# Reshaping a minibinder for a bacterial DUF35 domain-containing protein

The target, a DUF35 domain-containing protein: MTDRQIIHGRLQEAALKITDNFCYSCYKVVEGQYCPDCRTDDFMRHLSGVGVEYGTEWVIEHLLTTRLTPVDGEEMFEELLDECYPEVKIGEIVYSVSQVLKKMDPLYFQMGASENLQHLADDGVLYEYGGEYYQMSDLEEMLDNIESA

The starting binder, 93 residues long: REPVIVRLDLEQMSALLARFRELGFKVRPKGKLSLEDEPYHRREIELDDGALGLIVHNPFDPEGIVVAGPDDDEEPSEEFFELFEEIIREIRQ

Backbone model:
Amino acid sequence: MTDRQIIHGRLQEAALKITDNFCYSCYKVVEGQYCPDCRTDDFMRHLSGVGVEYGTEWVIEHLLTTRLTPVDGEEMFEELLDECYPEVKIGEIVYSVSQVLKKMDPLYFQMGASENLQHLADDGVLYEYGGEYYQMSDLEEMLDNIESA
Amino acid sequence: REPVIVRLDLEQMSALLARFRELGFKVRPKGKLSLEDEPYHRREIELDDGALGLIVHNPFDPEGIVVAGPDDDEEPSEEFFELFEEIIREIRQ
Repeated sequence: MTDRQIIHGRLQEAALKITDNFCYSCYKVVEGQYCPDCRTDDFMRHLSGVGVEYGTEWVIEHLLTTRLTPVDGEEMFEELLDECYPEVKIGEIVYSVSQVLKKMDPLYFQMGASENLQHLADDGVLYEYGGEYYQMSDLEEMLDNIESA
Repeated sequence: REPVIVRLDLEQMSALLARFRELGFKVRPKGKLSLEDEPYHRREIELDDGALGLIVHNPFDPEGIVVAGPDDDEEPSEEFFELFEEIIREIRQ
């Protein structure tokens, strides 16, 4: 299993842990593994105060969007550029590399920021979900808290 | 025409459907047509093989329940609507 698949599995288990079984046919929360009235084991997820629906993906999205803050990809790329390259001097005025690049070639800057995010996700530093990127350390802390509760 | 909107939480919605069953109505899930932005749960209320109305619940809006006629565009009959309101009063006490 890939690292992404392992984290996604932990997110799915967390989604199951924080939700109740809901029987769509009987339209009620069920406390056991089977609905006492219709005997189904095919349940919707009920997240108290939020909603009811089949699947865990909407619960995962809820967790990520309400408990975590996505990274600012442009800010991260600015920090990378400014750590890797010396400042630019024009006369007496000093500019950071990121300031120059954003001003002179904003499309190239945006593409570089996006590529940096993708590399960090490939390396396991970030976790990509729904077009947003999250710090893996924040995600793992959230999962640890849910799992130990 | 505007559908009737009533504020019930999920437990009250469950009680409403249970009350219709106790009165001898059939309460059937009407096929969940998952339109991307409309996560509605539909229950068709039937008596004597005839559909009387729909109770529609948006589970992501805990205060929104809609009552409609047998088709989404139809009003419920006065008899069905009066029964619905009576049950609501019982649930709220």

The target's site comprises strand residues Phe22, Tyr27, Met44, His46 and Val50 through Glu53, a loop from Tyr24 to Cys26, and helical Trp58. All structures and outcomes here are computed rather than measured, so real binding may differ.

Each mutant is made from, and compared with, the incumbent, the best design so far. Substitutions are always in the binder.

## Mutant 1: Met10, His42, Leu60

Q: Which way does predicted affinity move with methionine in place of Leu10, histidine in place of Arg42 and leucine in place of Phe60?

A: Downward. In the incumbent, Leu10 on the first helix packs against target Phe22, Tyr27 and His46, strand residue Arg42 grazes target Tyr24, and loop residue Phe60 covers target Gly51 through Glu53 and Trp58. The mutant has no reliable pose, so the cause stays open.

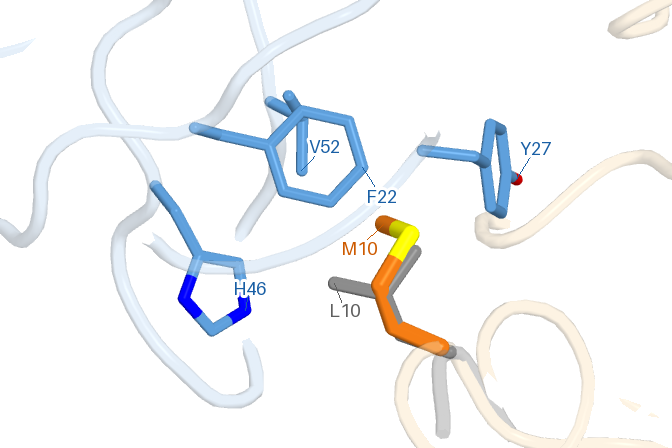
Methionine (new, orange) in place of Leu10 (old, gray), with target Phe22, Tyr27, His46 and Val52 in blue. Each close-up shows one of several predicted models, with close polar atoms joined by dashes; some don't hold up in repeat predictions, and the text doesn't count them.

## Mutant 2: Asn14, Leu59

Q: Suppose I order asparagine in place of Ser14 and leucine in place of Pro59. Should I expect better or worse binding?

A: Far worse. Helical Ser14 hydrogen-bonds to the backbone of target Tyr27, and Pro59 rests on target Val52. Losing proline may loosen its loop, or asparagine may fit poorly, but the mutant's placement is too uncertain to tell.

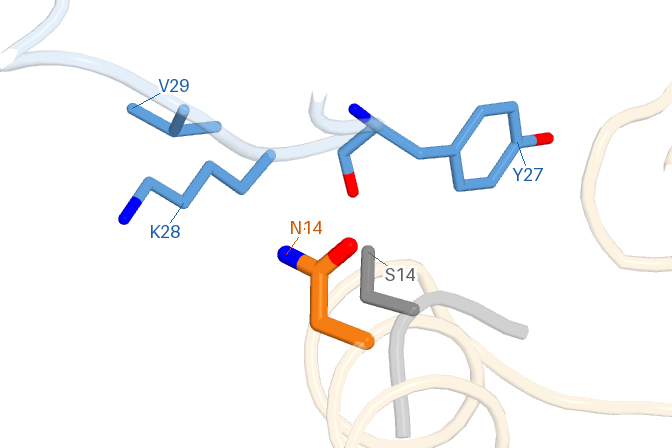
Asparagine in place of Ser14, near target Tyr27, Lys28 and Val29.

## Mutant 3: Trp29

Q: With tryptophan in place of Pro29, does the modelled binder hold on more tightly?

A: Seemingly not; its grip loosens greatly. Pro29, on the second strand, lies against target Tyr24. No trustworthy pose emerges, though a bulky indole plausibly overfills a space that suits proline's compact ring.

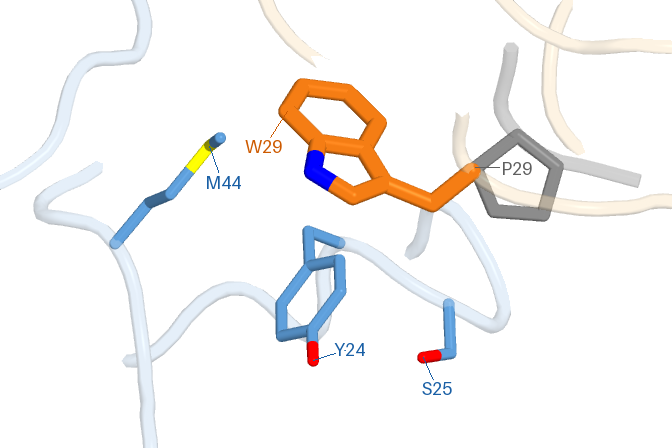
Tryptophan in place of Pro29, near target Tyr24, Ser25 and Met44.

## Mutant 4: Val10, Arg32, Leu41

Q: Where does computed affinity go with valine in place of Leu10, arginine in place of Lys32 and leucine in place of His41?

A: Down. Alongside the change at Leu10, this alters the second strand's salt bridge from Lys32 to target Glu53. It also removes His41, which reaches from the third strand to target Tyr24, Tyr27, Met44 and Val52 and hydrogen-bonds to Tyr27. Without a dependable pose, no single substitution can be blamed.

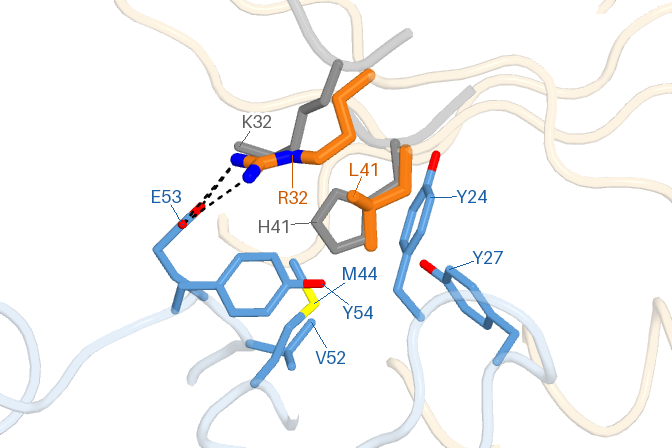
Leucine in place of His41 and arginine in place of Lys32, near target Tyr24, Tyr27, Met44 and Glu53.

## Mutant 5: Leu21, Met41, Leu60

Q: I'm weighing leucine in place of Arg21, methionine in place of His41 and leucine in place of Phe60. Is predicted binding better or worse?

A: Much worse, and the pose is unresolved. Helical Arg21 only brushes target Ser25 and Cys26, whereas His41 and Phe60 pack broadly. Both mutants with Leu60 have declined, which hints that the aromatic ring matters without proving it.

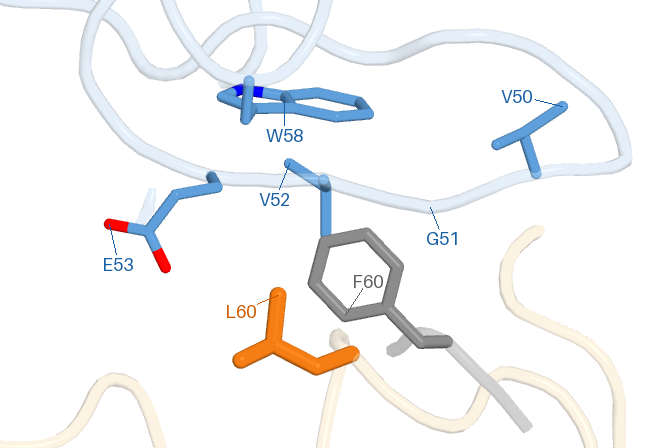
Leucine in place of Phe60, near target Val50 through Glu53 and Trp58.

## Mutant 6: Lys21, Gly41, Lys42

Q: Do lysine in place of Arg21, glycine in place of His41 and lysine in place of Arg42 tighten the predicted grip?

A: Apparently not; it loosens. The lysines preserve charge at marginal contacts, while glycine removes the side chain nestled among target Tyr24, Tyr27 and Met44. Lost packing is a reasonable guess, with no firm pose to confirm it.

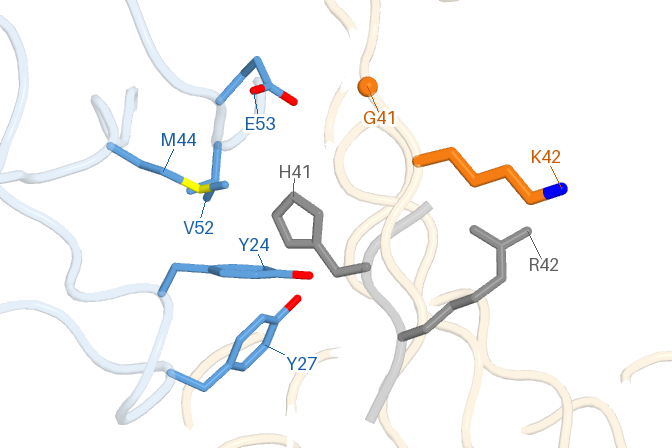
Glycine in place of His41 and lysine in place of Arg42, overlaid on the earlier design's pose near target Tyr24, Tyr27 and Met44.

## Mutant 7: Val79

Q: Which direction does predicted affinity take with valine in place of Glu79?

A: Upward. Neither residue at this position on the second helix steadily touches the target, and binder Pro29 even loses its packing on target Tyr24. The contacts do not explain the gain. This mutant becomes the incumbent.

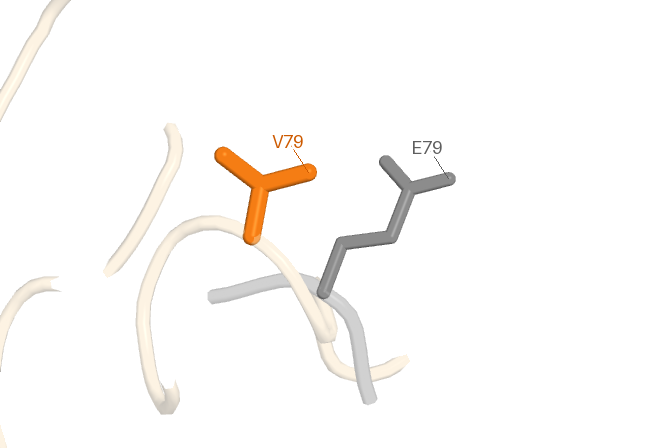
Valine in place of Glu79, with no target residue close enough to draw.

## Mutant 8: Leu41, His43, Ala72

Q: If I order leucine in place of His41, histidine in place of Arg43 and alanine in place of Asp72, is binding expected to improve or drop?

A: It is expected to improve greatly. Leu41 gives up the hydrogen bond to target Tyr27 but keeps packing on Tyr24, Tyr27 and Met44, a largely nonpolar pocket. Its strand neighbor His43, like the arginine, touches both tyrosines and hydrogen-bonds to Tyr24's backbone. Loop position 72 makes no lasting contact.

Binder Pro29 now meets target Tyr24 and Ser25, and binder Gly31 gains a backbone hydrogen bond to Tyr24, although Lys32 stops packing there. A snugger fit around that tyrosine may explain the gain. Leu41 also appears in mutant 4, so it is no guarantee by itself. All three substitutions carry forward.

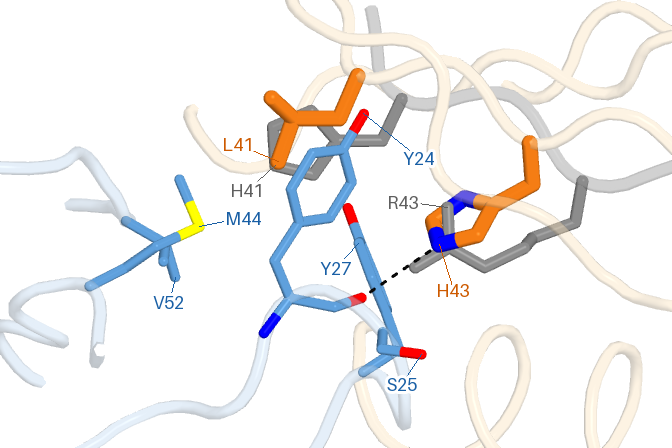
Leucine in place of His41 and histidine in place of Arg43, near target Tyr24, Ser25, Tyr27 and Met44.

## Mutant 9: Val10, Ala42, Leu55

Q: With valine in place of Leu10, alanine in place of Arg42 and leucine in place of Ile55, is the modelled hold tighter?

A: Seemingly not; it is far looser. Val10 keeps target Phe22 and Tyr27 but misses Val52, which Leu10 now reaches. Ala42 retains the backbone hydrogen bond to target Tyr24, and strand position 55 stays off the interface. So little contact change hardly explains the drop, and the incumbent stays.

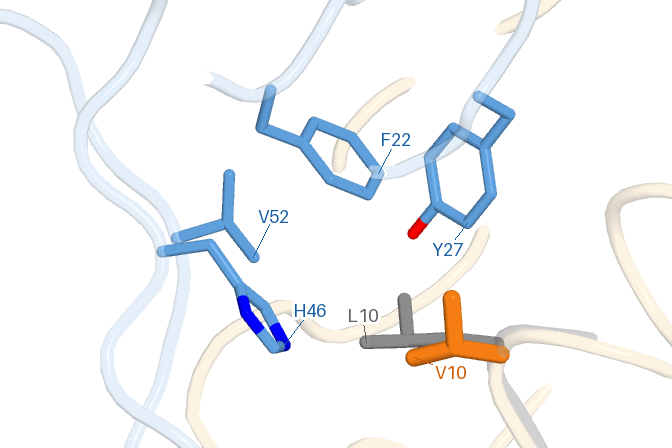
Valine in place of Leu10, near target Phe22, Tyr27, His46 and Val52.

## Mutant 10: Gly14, Asp62

Q: How does computed affinity shift with glycine in place of Ser14 and aspartate in place of Pro62?

A: It rises. Gly14 forfeits serine's hydrogen bond to the backbone of target Tyr27 and only skims that residue. Position 62, on the fifth strand, has no steady target contact before or after. The bond appears dispensable, but the source of the gain is unclear. Both substitutions join the incumbent.

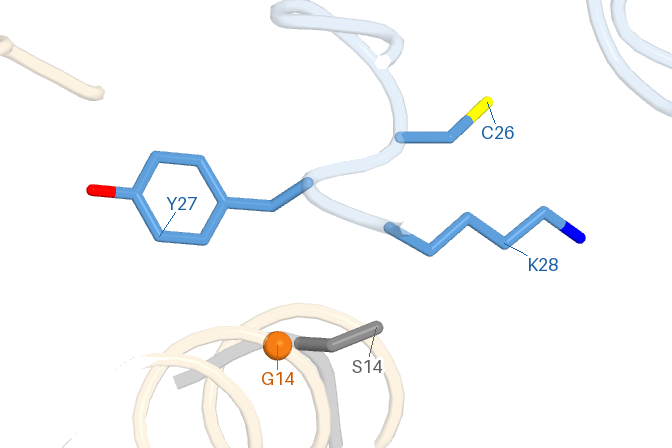
Glycine in place of Ser14, near target Cys26, Tyr27 and Lys28.

## Mutant 11: Val10, Arg32, Ala61

Q: I'm considering valine in place of Leu10, arginine in place of Lys32 and alanine in place of Asp61. Is predicted binding better or worse?

A: Neither; it is about the same. Val10 matches leucine's contacts with target Phe22, Tyr27 and Val52. Arg32 keeps the salt bridge to target Glu53, though not lysine's packing against it, and loop position 61 stays clear of the target. The incumbent remains.

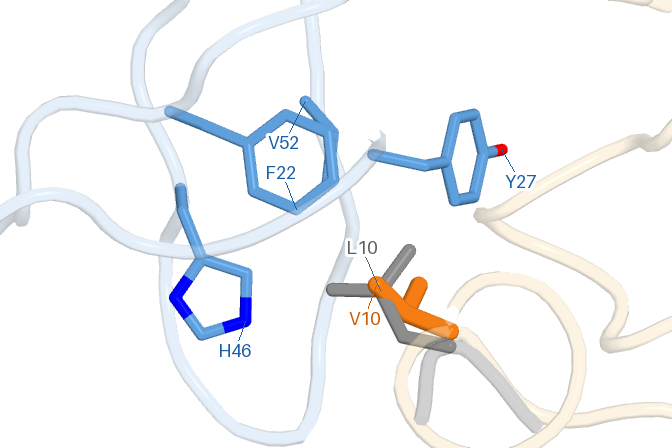
Valine in place of Leu10, beside target Phe22, Tyr27, His46 and Val52.

## Mutant 12: Met60

Q: Does methionine in place of Phe60 give a firmer predicted hold?

A: Apparently not; it weakens sharply. Phenylalanine spans target Val50 through Glu53 and Trp58, while methionine retains only Gly51 and Trp58. A broad, flat ring probably covers this strand surface better than an aliphatic chain, which also fits both Leu60 mutants.

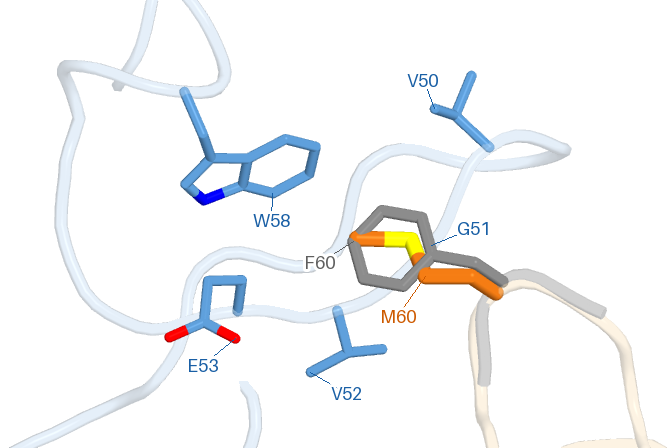
Methionine in place of Phe60, near target Val50 through Glu53 and Trp58.

## Mutant 13: Pro30, Ala52

Q: Which way does modelled affinity move with proline in place of Lys30 and alanine in place of Leu52?

A: Steeply downward. The backbone of binder Lys30 hydrogen-bonds to target Tyr24, and proline, lacking an amide hydrogen, may disrupt this strand. Binder Leu52, on the fourth strand, has no steady target contact but could support the fold. With no credible pose, either explanation is possible.

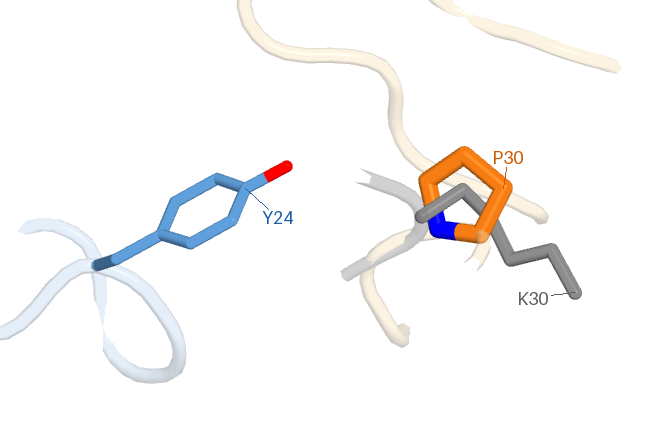
Proline in place of Lys30, overlaid on the earlier design's pose near target Tyr24.

## Mutant 14: Val10

Q: Suppose I order just valine in place of Leu10. Should I expect better or worse binding?

A: Neither; predicted binding is similar. The smaller branched side chain still packs on target Phe22, Tyr27 and Val52. This suggests that valine alone does not account for mutants 4 and 9, although their backgrounds differ. The incumbent keeps Leu10.

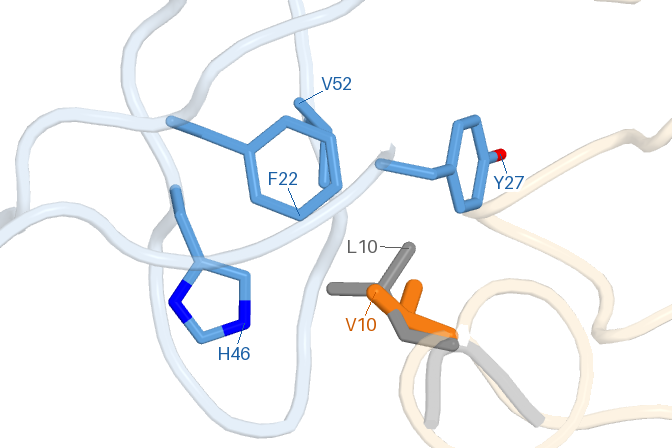
Valine in place of Leu10, with target Phe22, Tyr27, His46 and Val52.

## Mutant 15: Met10

Q: With methionine in place of Leu10, does the modelled binder grip more tightly?

A: Seemingly not; it grips far less well. Met10 touches target Phe22 and Tyr27 but loses Val52. Binder Leu41 picks up Phe22 and Val52, and binder His57 gains a backbone hydrogen bond to Tyr27. However, binder Lys30 loses its bond to target Tyr24, and Phe60 leaves target Glu53 and Trp58. The longer, unbranched chain may shift the whole binder in a way valine does not.

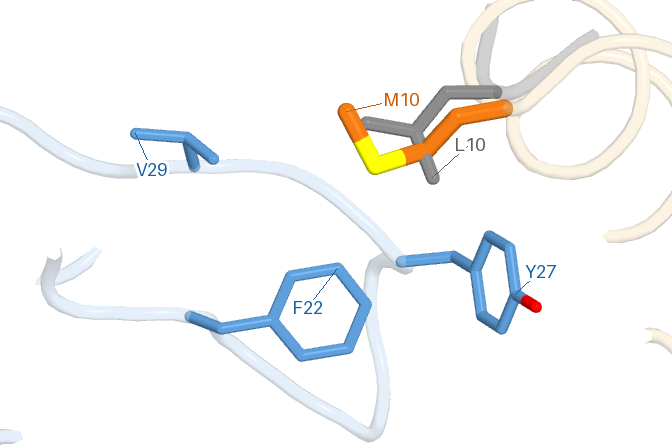
Methionine in place of Leu10, with the old binder laid onto the new pose near target Phe22, Tyr27 and Val29.

## Mutant 16: Gln13, Arg32, Ala42

Q: Where does predicted affinity go with glutamine in place of Met13, arginine in place of Lys32 and alanine in place of Arg42?

A: Far down. Helical Gln13 still packs on target Tyr27, Arg32 keeps the salt bridge but not the packing with target Glu53, and Ala42 keeps its backbone bond to target Tyr24. Binder Arg21 gains a hydrogen bond to target Ser25, but Leu10 and Pro59 leave target Val52, and His57 loses its hydrogen bond to Tyr27. Polar glutamine may suit that ring poorly, though Ala42, shared with mutant 9, is also suspect.

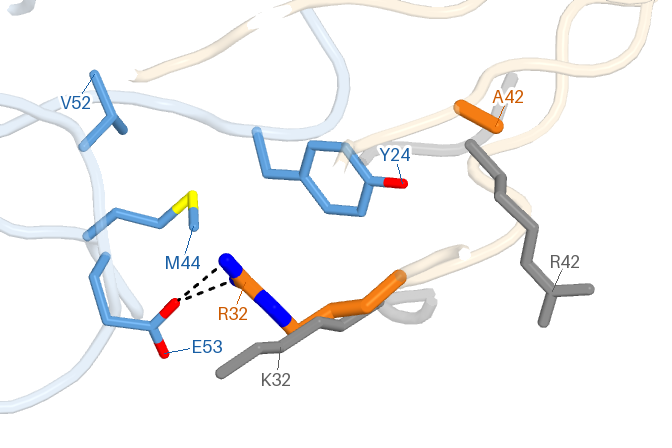
Arginine in place of Lys32 and alanine in place of Arg42, near target Tyr24, Met44, Val52 and Glu53.

## Mutant 17: Arg32

Q: If I order only arginine in place of Lys32, is computed binding better or worse?

A: Neither; it is much the same. Both side chains pack against target Glu53 and form the salt bridge, so either positive charge seems to serve. That points toward Gln13 or Ala42 in mutant 16. The incumbent keeps Lys32.

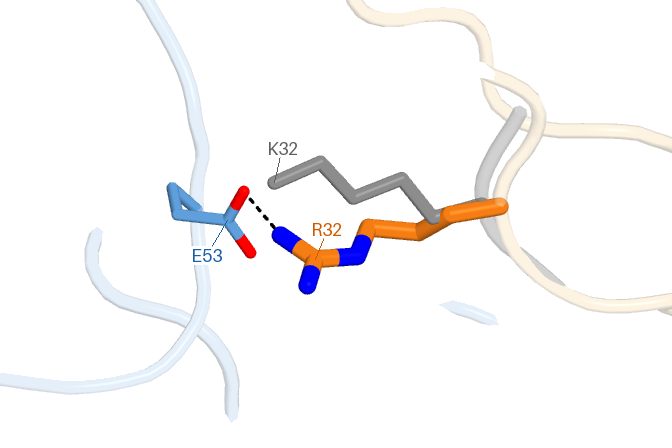
Arginine in place of Lys32, beside target Glu53.

## The resulting design

The best design is mutant 10, carrying Gly14, Leu41, His43, Asp62, Ala72 and Val79. It is predicted to bind far better than the start, with a confidently modelled interface.

Its sequence: REPVIVRLDLEQMGALLARFRELGFKVRPKGKLSLEDEPYLRHEIELDDGALGLIVHNPFDDEGIVVAGPDADEEPSEVFFELFEEIIREIRQ

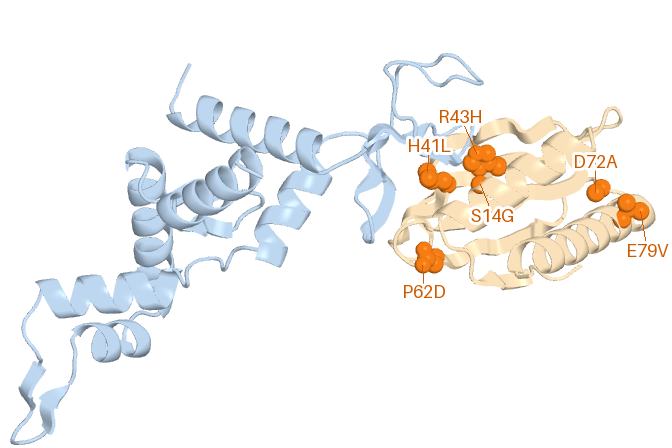
The final complex, with the target pale blue, the binder pale orange and side chains that differ from the start as orange spheres.

## What this target wants

The predictions favor a binder that encloses target Tyr24 and Tyr27. Around Tyr24, that means compact Pro29, backbone hydrogen bonds from positions 30, 31 and 42, and packing from Leu41 and His43, a pair that succeeds together with Ala72. Against Tyr27, the favored design sets nonpolar Leu10, Met13 and Leu17, with His57 supplying a hydrogen bond.

They also favor branched leucine or valine at binder position 10 for target Phe22 and Val52, lysine or arginine at 32 for Glu53, and Pro59 with aromatic Phe60 over the strand from Val50 to Glu53, the ring extending to Trp58.

The clearest substitutions to avoid are tryptophan at 29 and methionine at 10 or 60. Asn14, Leu59, Gln13, Pro30, Ala42 and Leu60 also merit caution, although each lowers predicted binding only in combinations that leave its own role uncertain.